The target is a type II toxin-antitoxin system YafQ family toxin from Aerococcus sanguinicola.

Target sequence: MTKLQFTSAFKRDYKRYKKKHYPMAKIDQAIRLIARNEINALFNHYRLHDLKGQWRGYKEIHIDGDTLIIYLDREGNITLTRLGSHDQLF

Starting nanobody, numbered sequentially along the chain: QVQLQESGGGLVQPGGSLRLSCAASGTVSFKYDVGWYRQAPGKERELVASIYPFGLTLYAESVEGRFTISRDNVKNTLYLQMNSLKPEDTAMYYCRDEDTDSWGQGTQVTVSS

Co-folded model of the target and the binder:
Amino acid sequence: MTKLQFTSAFKRDYKRYKKKHYPMAKIDQAIRLIARNEINALFNHYRLHDLKGQWRGYKEIHIDGDTLIIYLDREGNITLTRLGSHDQLF
Amino acid sequence: QVQLQESGGGLVQPGGSLRLSCAASGTVSFKYDVGWYRQAPGKERELVASIYPFGLTLYAESVEGRFTISRDNVKNTLYLQMNSLKPEDTAMYYCRDEDTDSWGQGTQVTVSS
């Protein structure tokens, strides 16, 4: 398992979801898969894909229908960047 | 200036349980990322559990469902509850404060019949 980095924005996003009583276990499980580099599980169950345009170099996963994580993976150096809905992040 | 002292290791049979403690003094606080690492003979030190100030806990796949990281802000102590122990959990266990890059001296866990 690799040590993760977090942007200030991600920390605020995470706290926002916790305050609105989102089932945080869903978010935490997805983050654990990222930290473990479980690419097949992320692809098959979280629709992992690469972002384009202004987010080039970033990856996105879908936790449920309207909850996304955006993160940067630079050769195993992983930075969790944003957590939110598609409309909030794009 | 940060001092970390691990305790609670020992010899236990497979399926047993141990609770590791990491007592912190000096400038260590629960405002920072802290974690438990382990090192088996001939292997690299690996992160097994982390706890973050904003509430996230992370676990290595090999320990998920069996190990629980927690902390007590009043006692300034980090814990690792280890259940359903296996021989492959045999290692020296270290706590680390990521902000000060501080390590304890370690506590040995040996799981053997």

All structures and changes in binding described here are computer predictions, with nothing measured at the bench.

What does Tyr52→Ile/Gly55→Gln do in the nanobody's CDR2? The modelled interface deteriorates sharply. Tyr52 had rested against target Lys3 and Phe6, while Gly55 only grazed target Tyr14 and Lys18. The mutant cannot be placed reliably, so its new contacts are unknown. Losing the aromatic ring or the flexibility of glycine could be responsible. The starting design remains the running best.

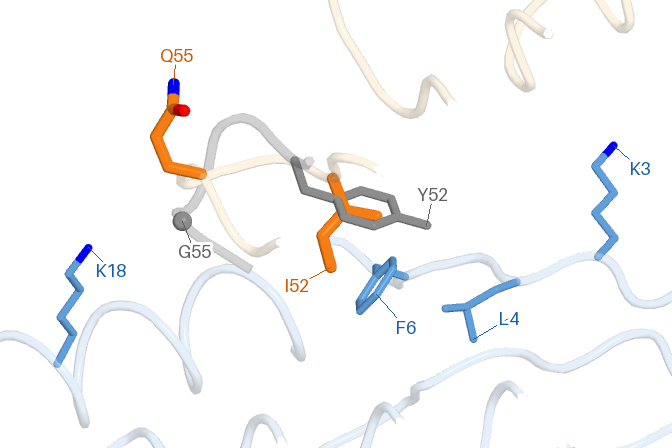
Tyr52→Ile/Gly55→Gln near target Lys3, Leu4, Phe6 and Lys18, with old side chains gray, new ones orange and target residues blue. These views use one predicted model apiece and draw its polar contacts as dashes; only those that persist from model to model count as bonds in the text.

How does Phe54→Glu/Glu98→Gln fare? It brings a large predicted loss. Phe54, in CDR2, had lain against target Phe6, Lys11, Tyr14 and Lys15, and Glu98, in CDR3, against target Lys3. No dependable pose emerges. Despite the nearby lysines, a carboxylate probably suits the aromatic patch poorly, although removing the charge beside Lys3 may also matter.

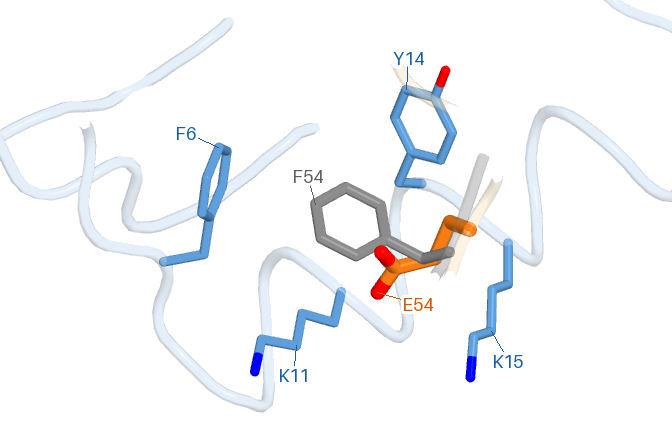
Phe54→Glu, laid onto the earlier pose, with target Phe6, Lys11, Tyr14 and Lys15.

What happens with Leu56→Met/Leu58→Ile in CDR2? The predicted loss is again large. Leu56 had nestled among target Phe6, Tyr14, Asp28 and Ile31, and Leu58 among target Met1, Leu4, Ile31 and Arg32. Both replacements are hydrophobic, yet the mutant finds no convincing position. This suggests that shape matters at one or both sites.

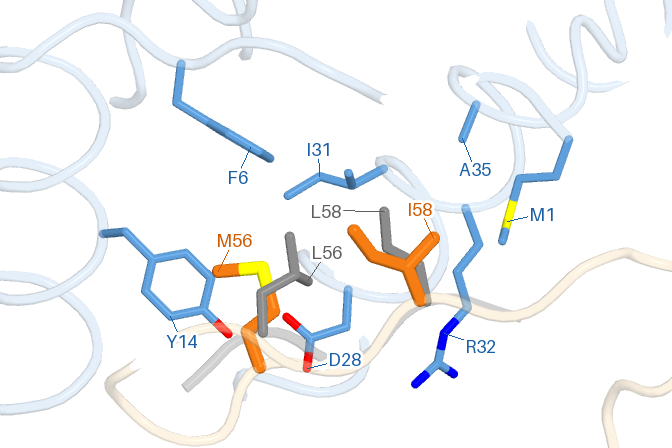
Leu56→Met/Leu58→Ile, laid onto the earlier pose, with target residues including Met1, Phe6, Tyr14, Ile31 and Arg32.

What comes of Tyr52→Phe/Glu98→Asp? The modelled interface deteriorates. Both original side chains touched target Lys3, and Tyr52 also met target Phe6. The mutant keeps the ring and the charge but lacks a hydroxyl and has a shorter acid. Either could matter, and its pose is too uncertain to tell which.

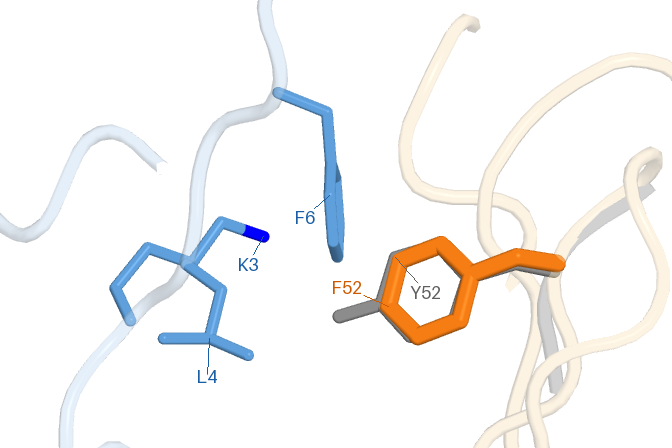
Tyr52→Phe beside target Lys3, Leu4 and Phe6.

And Tyr52→Asp/Phe54→Trp? A heavy predicted loss follows, with no trustworthy pose. The two original rings shared target Phe6. Aspartate offers that residue little nonpolar surface, and tryptophan may be too bulky beside target Tyr14, but their effects cannot be separated.

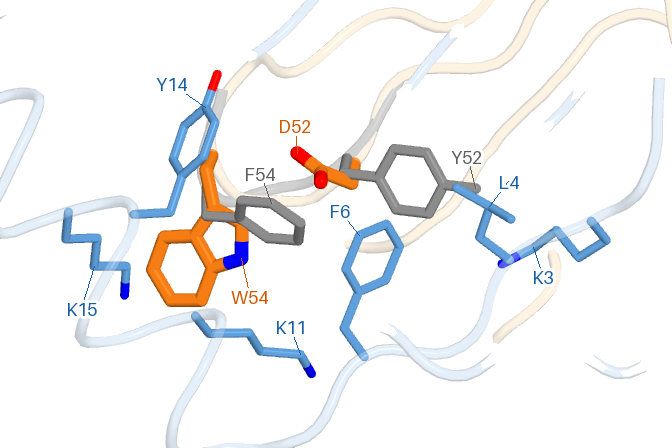
Tyr52→Asp/Phe54→Trp, laid onto the earlier pose, with target Lys3, Leu4, Phe6, Lys11, Tyr14 and Lys15.

Where does Thr57→Ser/Leu58→Gln lead? It gives a predicted loss. Thr57, in CDR2, had hydrogen-bonded to target Arg32 through both backbone and side chain. Serine could in principle do the same, so the likelier problem is polar glutamine facing target Met1, Leu4 and Ile31. Without a reliable pose, that remains an inference.

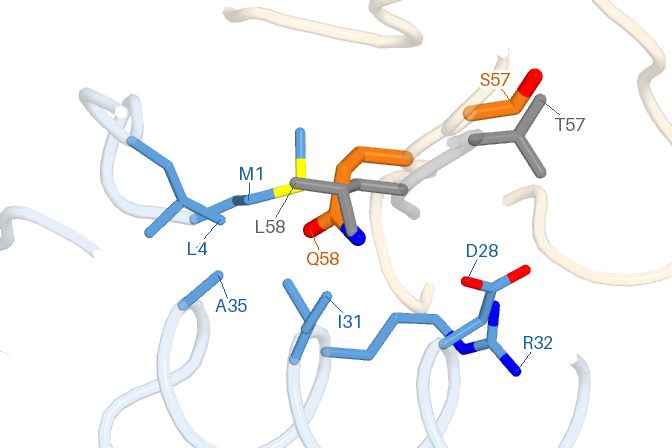
Thr57→Ser/Leu58→Gln with target Met1, Leu4, Asp28, Ile31, Arg32 and Ala35.

What is the effect of Leu56→Ser/Leu58→Tyr? The modelled interface deteriorates badly, and the binder's placement becomes uncertain. The leucines had flanked target Ile31. Serine probably leaves nonpolar surface uncovered, while tyrosine may crowd a space that fits leucine.

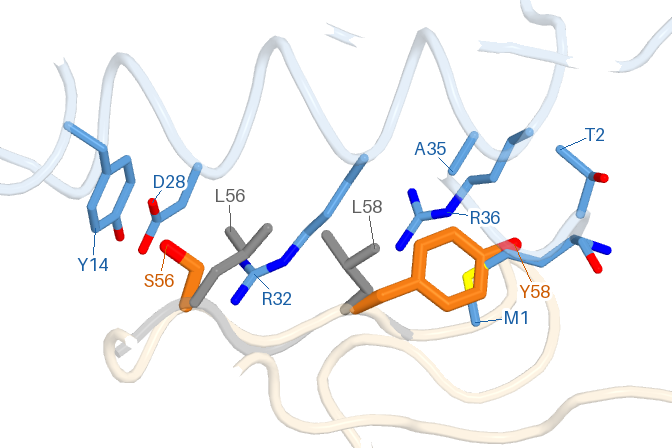
Leu56→Ser/Leu58→Tyr, laid onto the earlier pose, with target residues including Met1, Tyr14, Asp28 and Arg32.

What about Asp99→Glu/Asp101→Gly in CDR3? The modelled interface improves, and this mutant becomes the running best. Neither position touches the target consistently, before or after, so contacts do not explain the gain. The pair removes a negative charge and may alter how the loop sits.

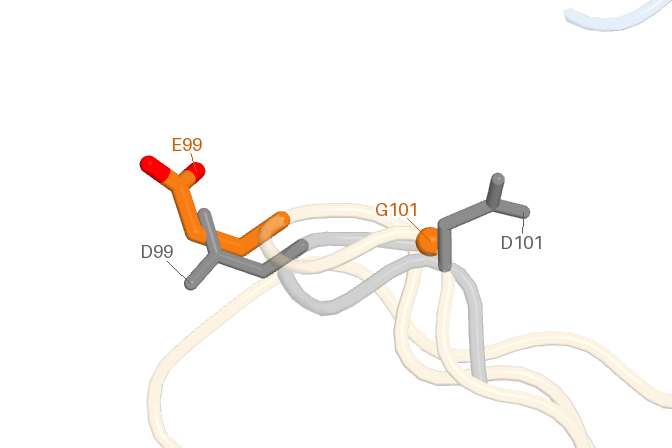
Asp99→Glu/Asp101→Gly, with no target residue close enough to be drawn.

How does Tyr32→Asn/Phe54→Met compare with this running best? Predicted binding is about the same, and the mutations are not kept. Binder position 32, in CDR1, has no lasting target contact either way. Met54 holds on to target Phe6 and Tyr14 but gives up Lys11 and Lys15. Binder Tyr52 gains a hydrogen bond to the target's Leu4 backbone, and binder Asp33 forms a salt bridge with target Lys3. Meanwhile, binder Leu56 leaves target Tyr14, and binder Thr57 loses its bonds to target Arg32. These changes seem to offset one another.

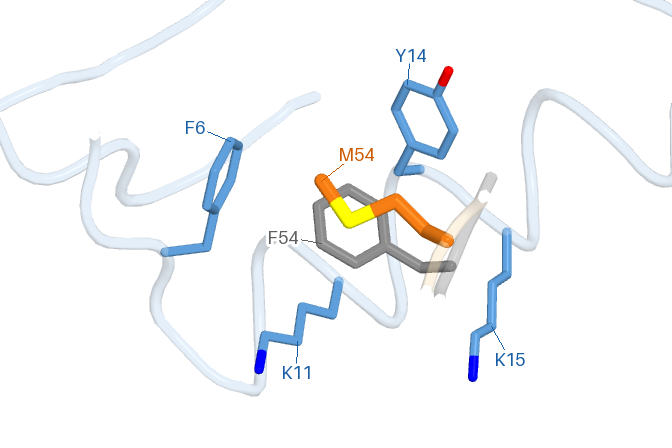
Phe54→Met with target Phe6, Lys11, Tyr14 and Lys15.

What does Phe54→Arg/Thr57→Ala produce? The result is a large predicted loss, without a credible pose. Arginine would put a positive charge near target Lys11 and Lys15, in place of a ring against target Phe6 and Tyr14. Alanine cannot make a side-chain hydrogen bond to target Arg32, but the preceding mutant held level without that bond, which makes the arginine the stronger suspect.

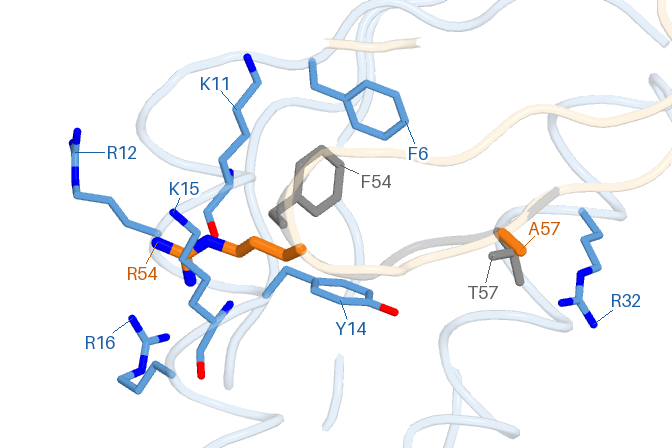
Phe54→Arg/Thr57→Ala, laid onto the earlier pose, with target residues including Phe6, Lys11, Tyr14, Lys15 and Arg32.

What does Pro53→Ala do alone? The modelled interface is essentially unchanged, so the running best stands. Neither residue at this CDR2 position engages the target steadily, and the only contact lost is between binder Phe54 and target Lys15. The proline's rigidity appears dispensable.

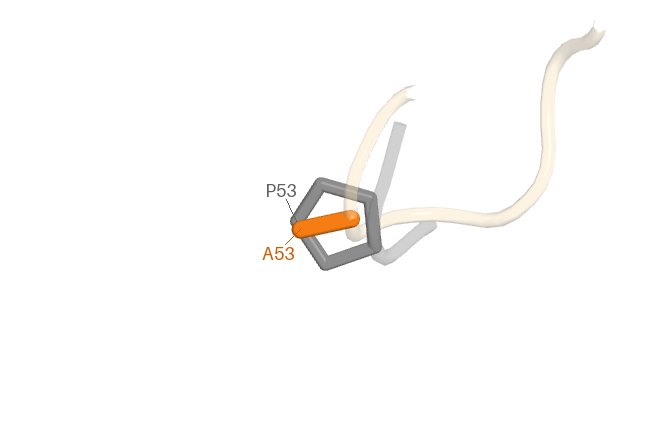
Pro53→Ala, with no target residue near enough to be shown.

What happens when the mutations are paired as Pro53→Ala/Phe54→Met? There is a predicted gain, and both carry forward into the new running best. Met54 lets go of target Lys11 and Lys15, keeps Phe6 and Tyr14, and now reaches Phe10 in the same helix as Tyr14. Binder Tyr52 again bonds to the target's Leu4 backbone, while binder Leu56 loses target Tyr14 and binder Thr57 loses its bonds to target Arg32.

Ala53 alone was neutral, as was Met54 alongside Asn32, so the benefit may depend on the combination. Removing proline could let the flexible methionine settle among the three aromatic rings.

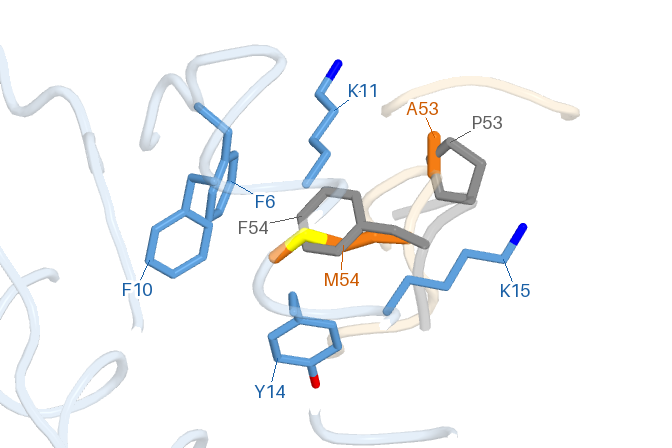
Pro53→Ala/Phe54→Met with target Phe6, Phe10, Lys11, Tyr14 and Lys15.

How does Tyr52→Leu/Leu56→Val fare on this background? The modelled interface deteriorates severely. Tyr52 had touched target Leu4 and Phe6 and bonded to the Leu4 backbone, which a leucine side chain cannot do. Valine has less reach than Leu56 toward target Phe6, Asp28 and Ile31. Both are plausible causes, and the mutant yields no firm pose to distinguish them.

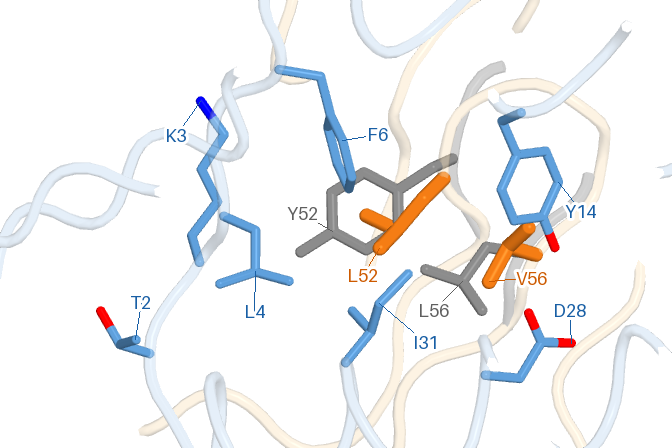
Tyr52→Leu/Leu56→Val, laid onto the earlier pose, with target residues including Lys3, Leu4, Phe6, Asp28 and Ile31.

What follows from Ser50→Ile/Glu98→Lys? This mutant shows a predicted loss. Ser50, in CDR2, had just brushed target Met1, and Glu98 had leaned on target Lys3, but neither replacement makes a steady contact. Binder Leu47 also loses target Lys3, binder Leu58 loses target Met1, and binder Tyr52 loses its bond to target Leu4. The hold on the target's N-terminus thus loosens, perhaps through repulsion between lysines or the added bulk of isoleucine.

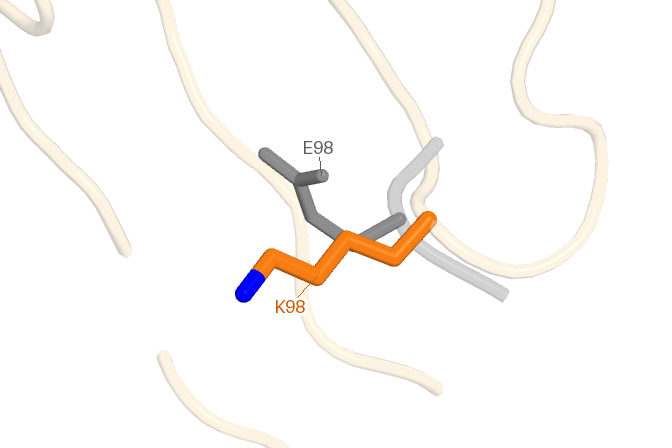
Glu98→Lys, with the old binder laid onto the new pose and no target residue close enough to be drawn.

What does Tyr59→Trp do at the end of CDR2? The modelled interface improves, making this the running best. Trp59 preserves the backbone hydrogen bond to target Arg36 and adds contact with target Arg32, although binder Glu64 loses its salt bridge to Arg32. As the only mutation, it earns the credit. A broad indole ring is well suited to lying against arginine, which probably outweighs the lost ion pair.

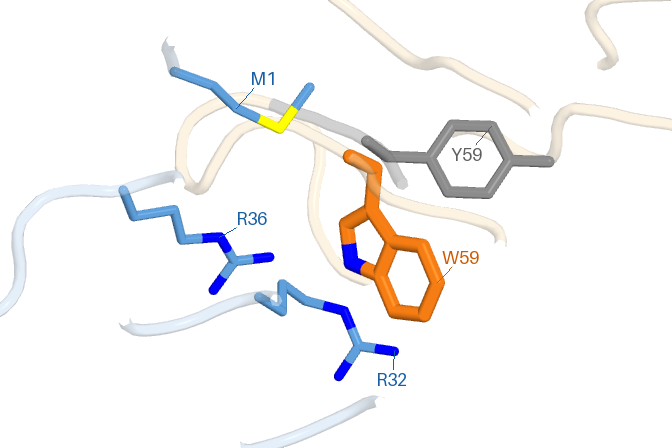
Tyr59→Trp with target Met1, Arg32 and Arg36.

And what of Ala53→Leu/Trp59→Tyr? The predicted loss is large. Tyr59 keeps the backbone bond to target Arg36 but loses contact with target Arg32, whose salt bridge to binder Glu64 returns. Leu53 makes no steady target contact, yet binder Met54 no longer reaches target Phe10. Undoing the tryptophan probably explains part of the loss, and leucine may add to it by displacing its neighbour.

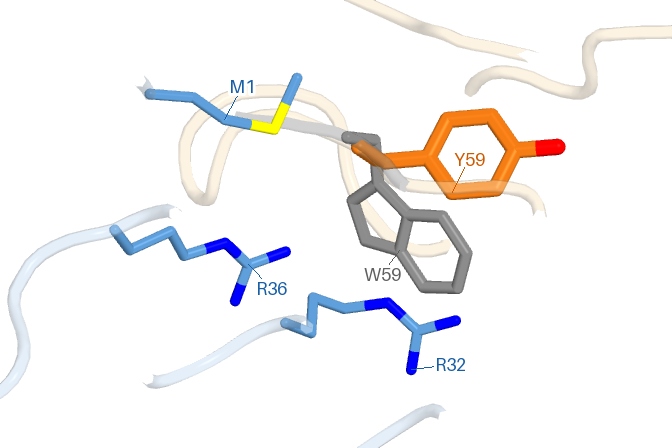
Trp59→Tyr beside target Met1, Arg32 and Arg36.

The best design overall therefore carries Pro53→Ala/Phe54→Met/Tyr59→Trp/Asp99→Glu/Asp101→Gly. It shows a large predicted gain over the start, though confidence in its modelled interface is only moderate.

Final sequence: QVQLQESGGGLVQPGGSLRLSCAASGTVSFKYDVGWYRQAPGKERELVASIYAMGLTLWAESVEGRFTISRDNVKNTLYLQMNSLKPEDTAMYYCRDEETGSWGQGTQVTVSS

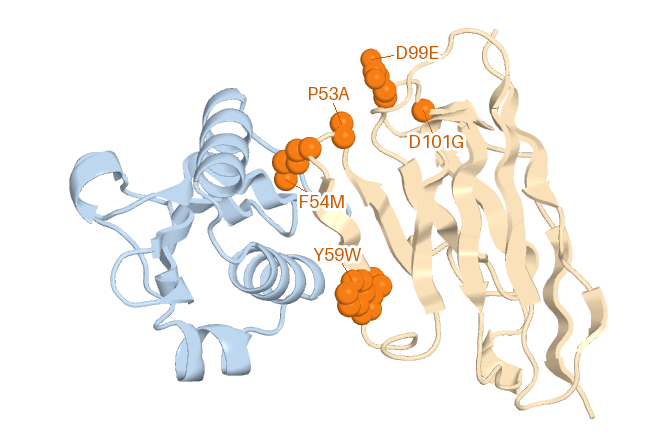
The whole final complex, with the target pale blue, the binder pale orange and side chains that differ from the start as orange spheres.

For this target, the predictions favor a binder whose CDR2 covers the nonpolar surface between the N-terminal segment and the helices. They favor tyrosine at binder position 52, with a ring for target Phe6 and a hydroxyl able to bond to the target's Leu4 backbone. Methionine at 54, next to a small alanine at 53, suits target Phe6, Phe10 and Tyr14. Leucines at 56 and 58 fit around target Ile31, and tryptophan at 59 covers target Arg32 while its backbone bonds to Arg36. At the edges, the binder's framework Glu64 pairs with target Arg36, and its Leu47 and Glu98 meet target Lys3. The binder's Glu99/Gly101 pair is also favored, for reasons the contacts do not reveal.

The predictions argue against charge at binder position 54, bulk at 53, lysine at 98, and replacing Tyr52, Leu56 or Leu58, even with similar residues. These warnings all come from double mutants, so each is less certain for a single position than for the pair.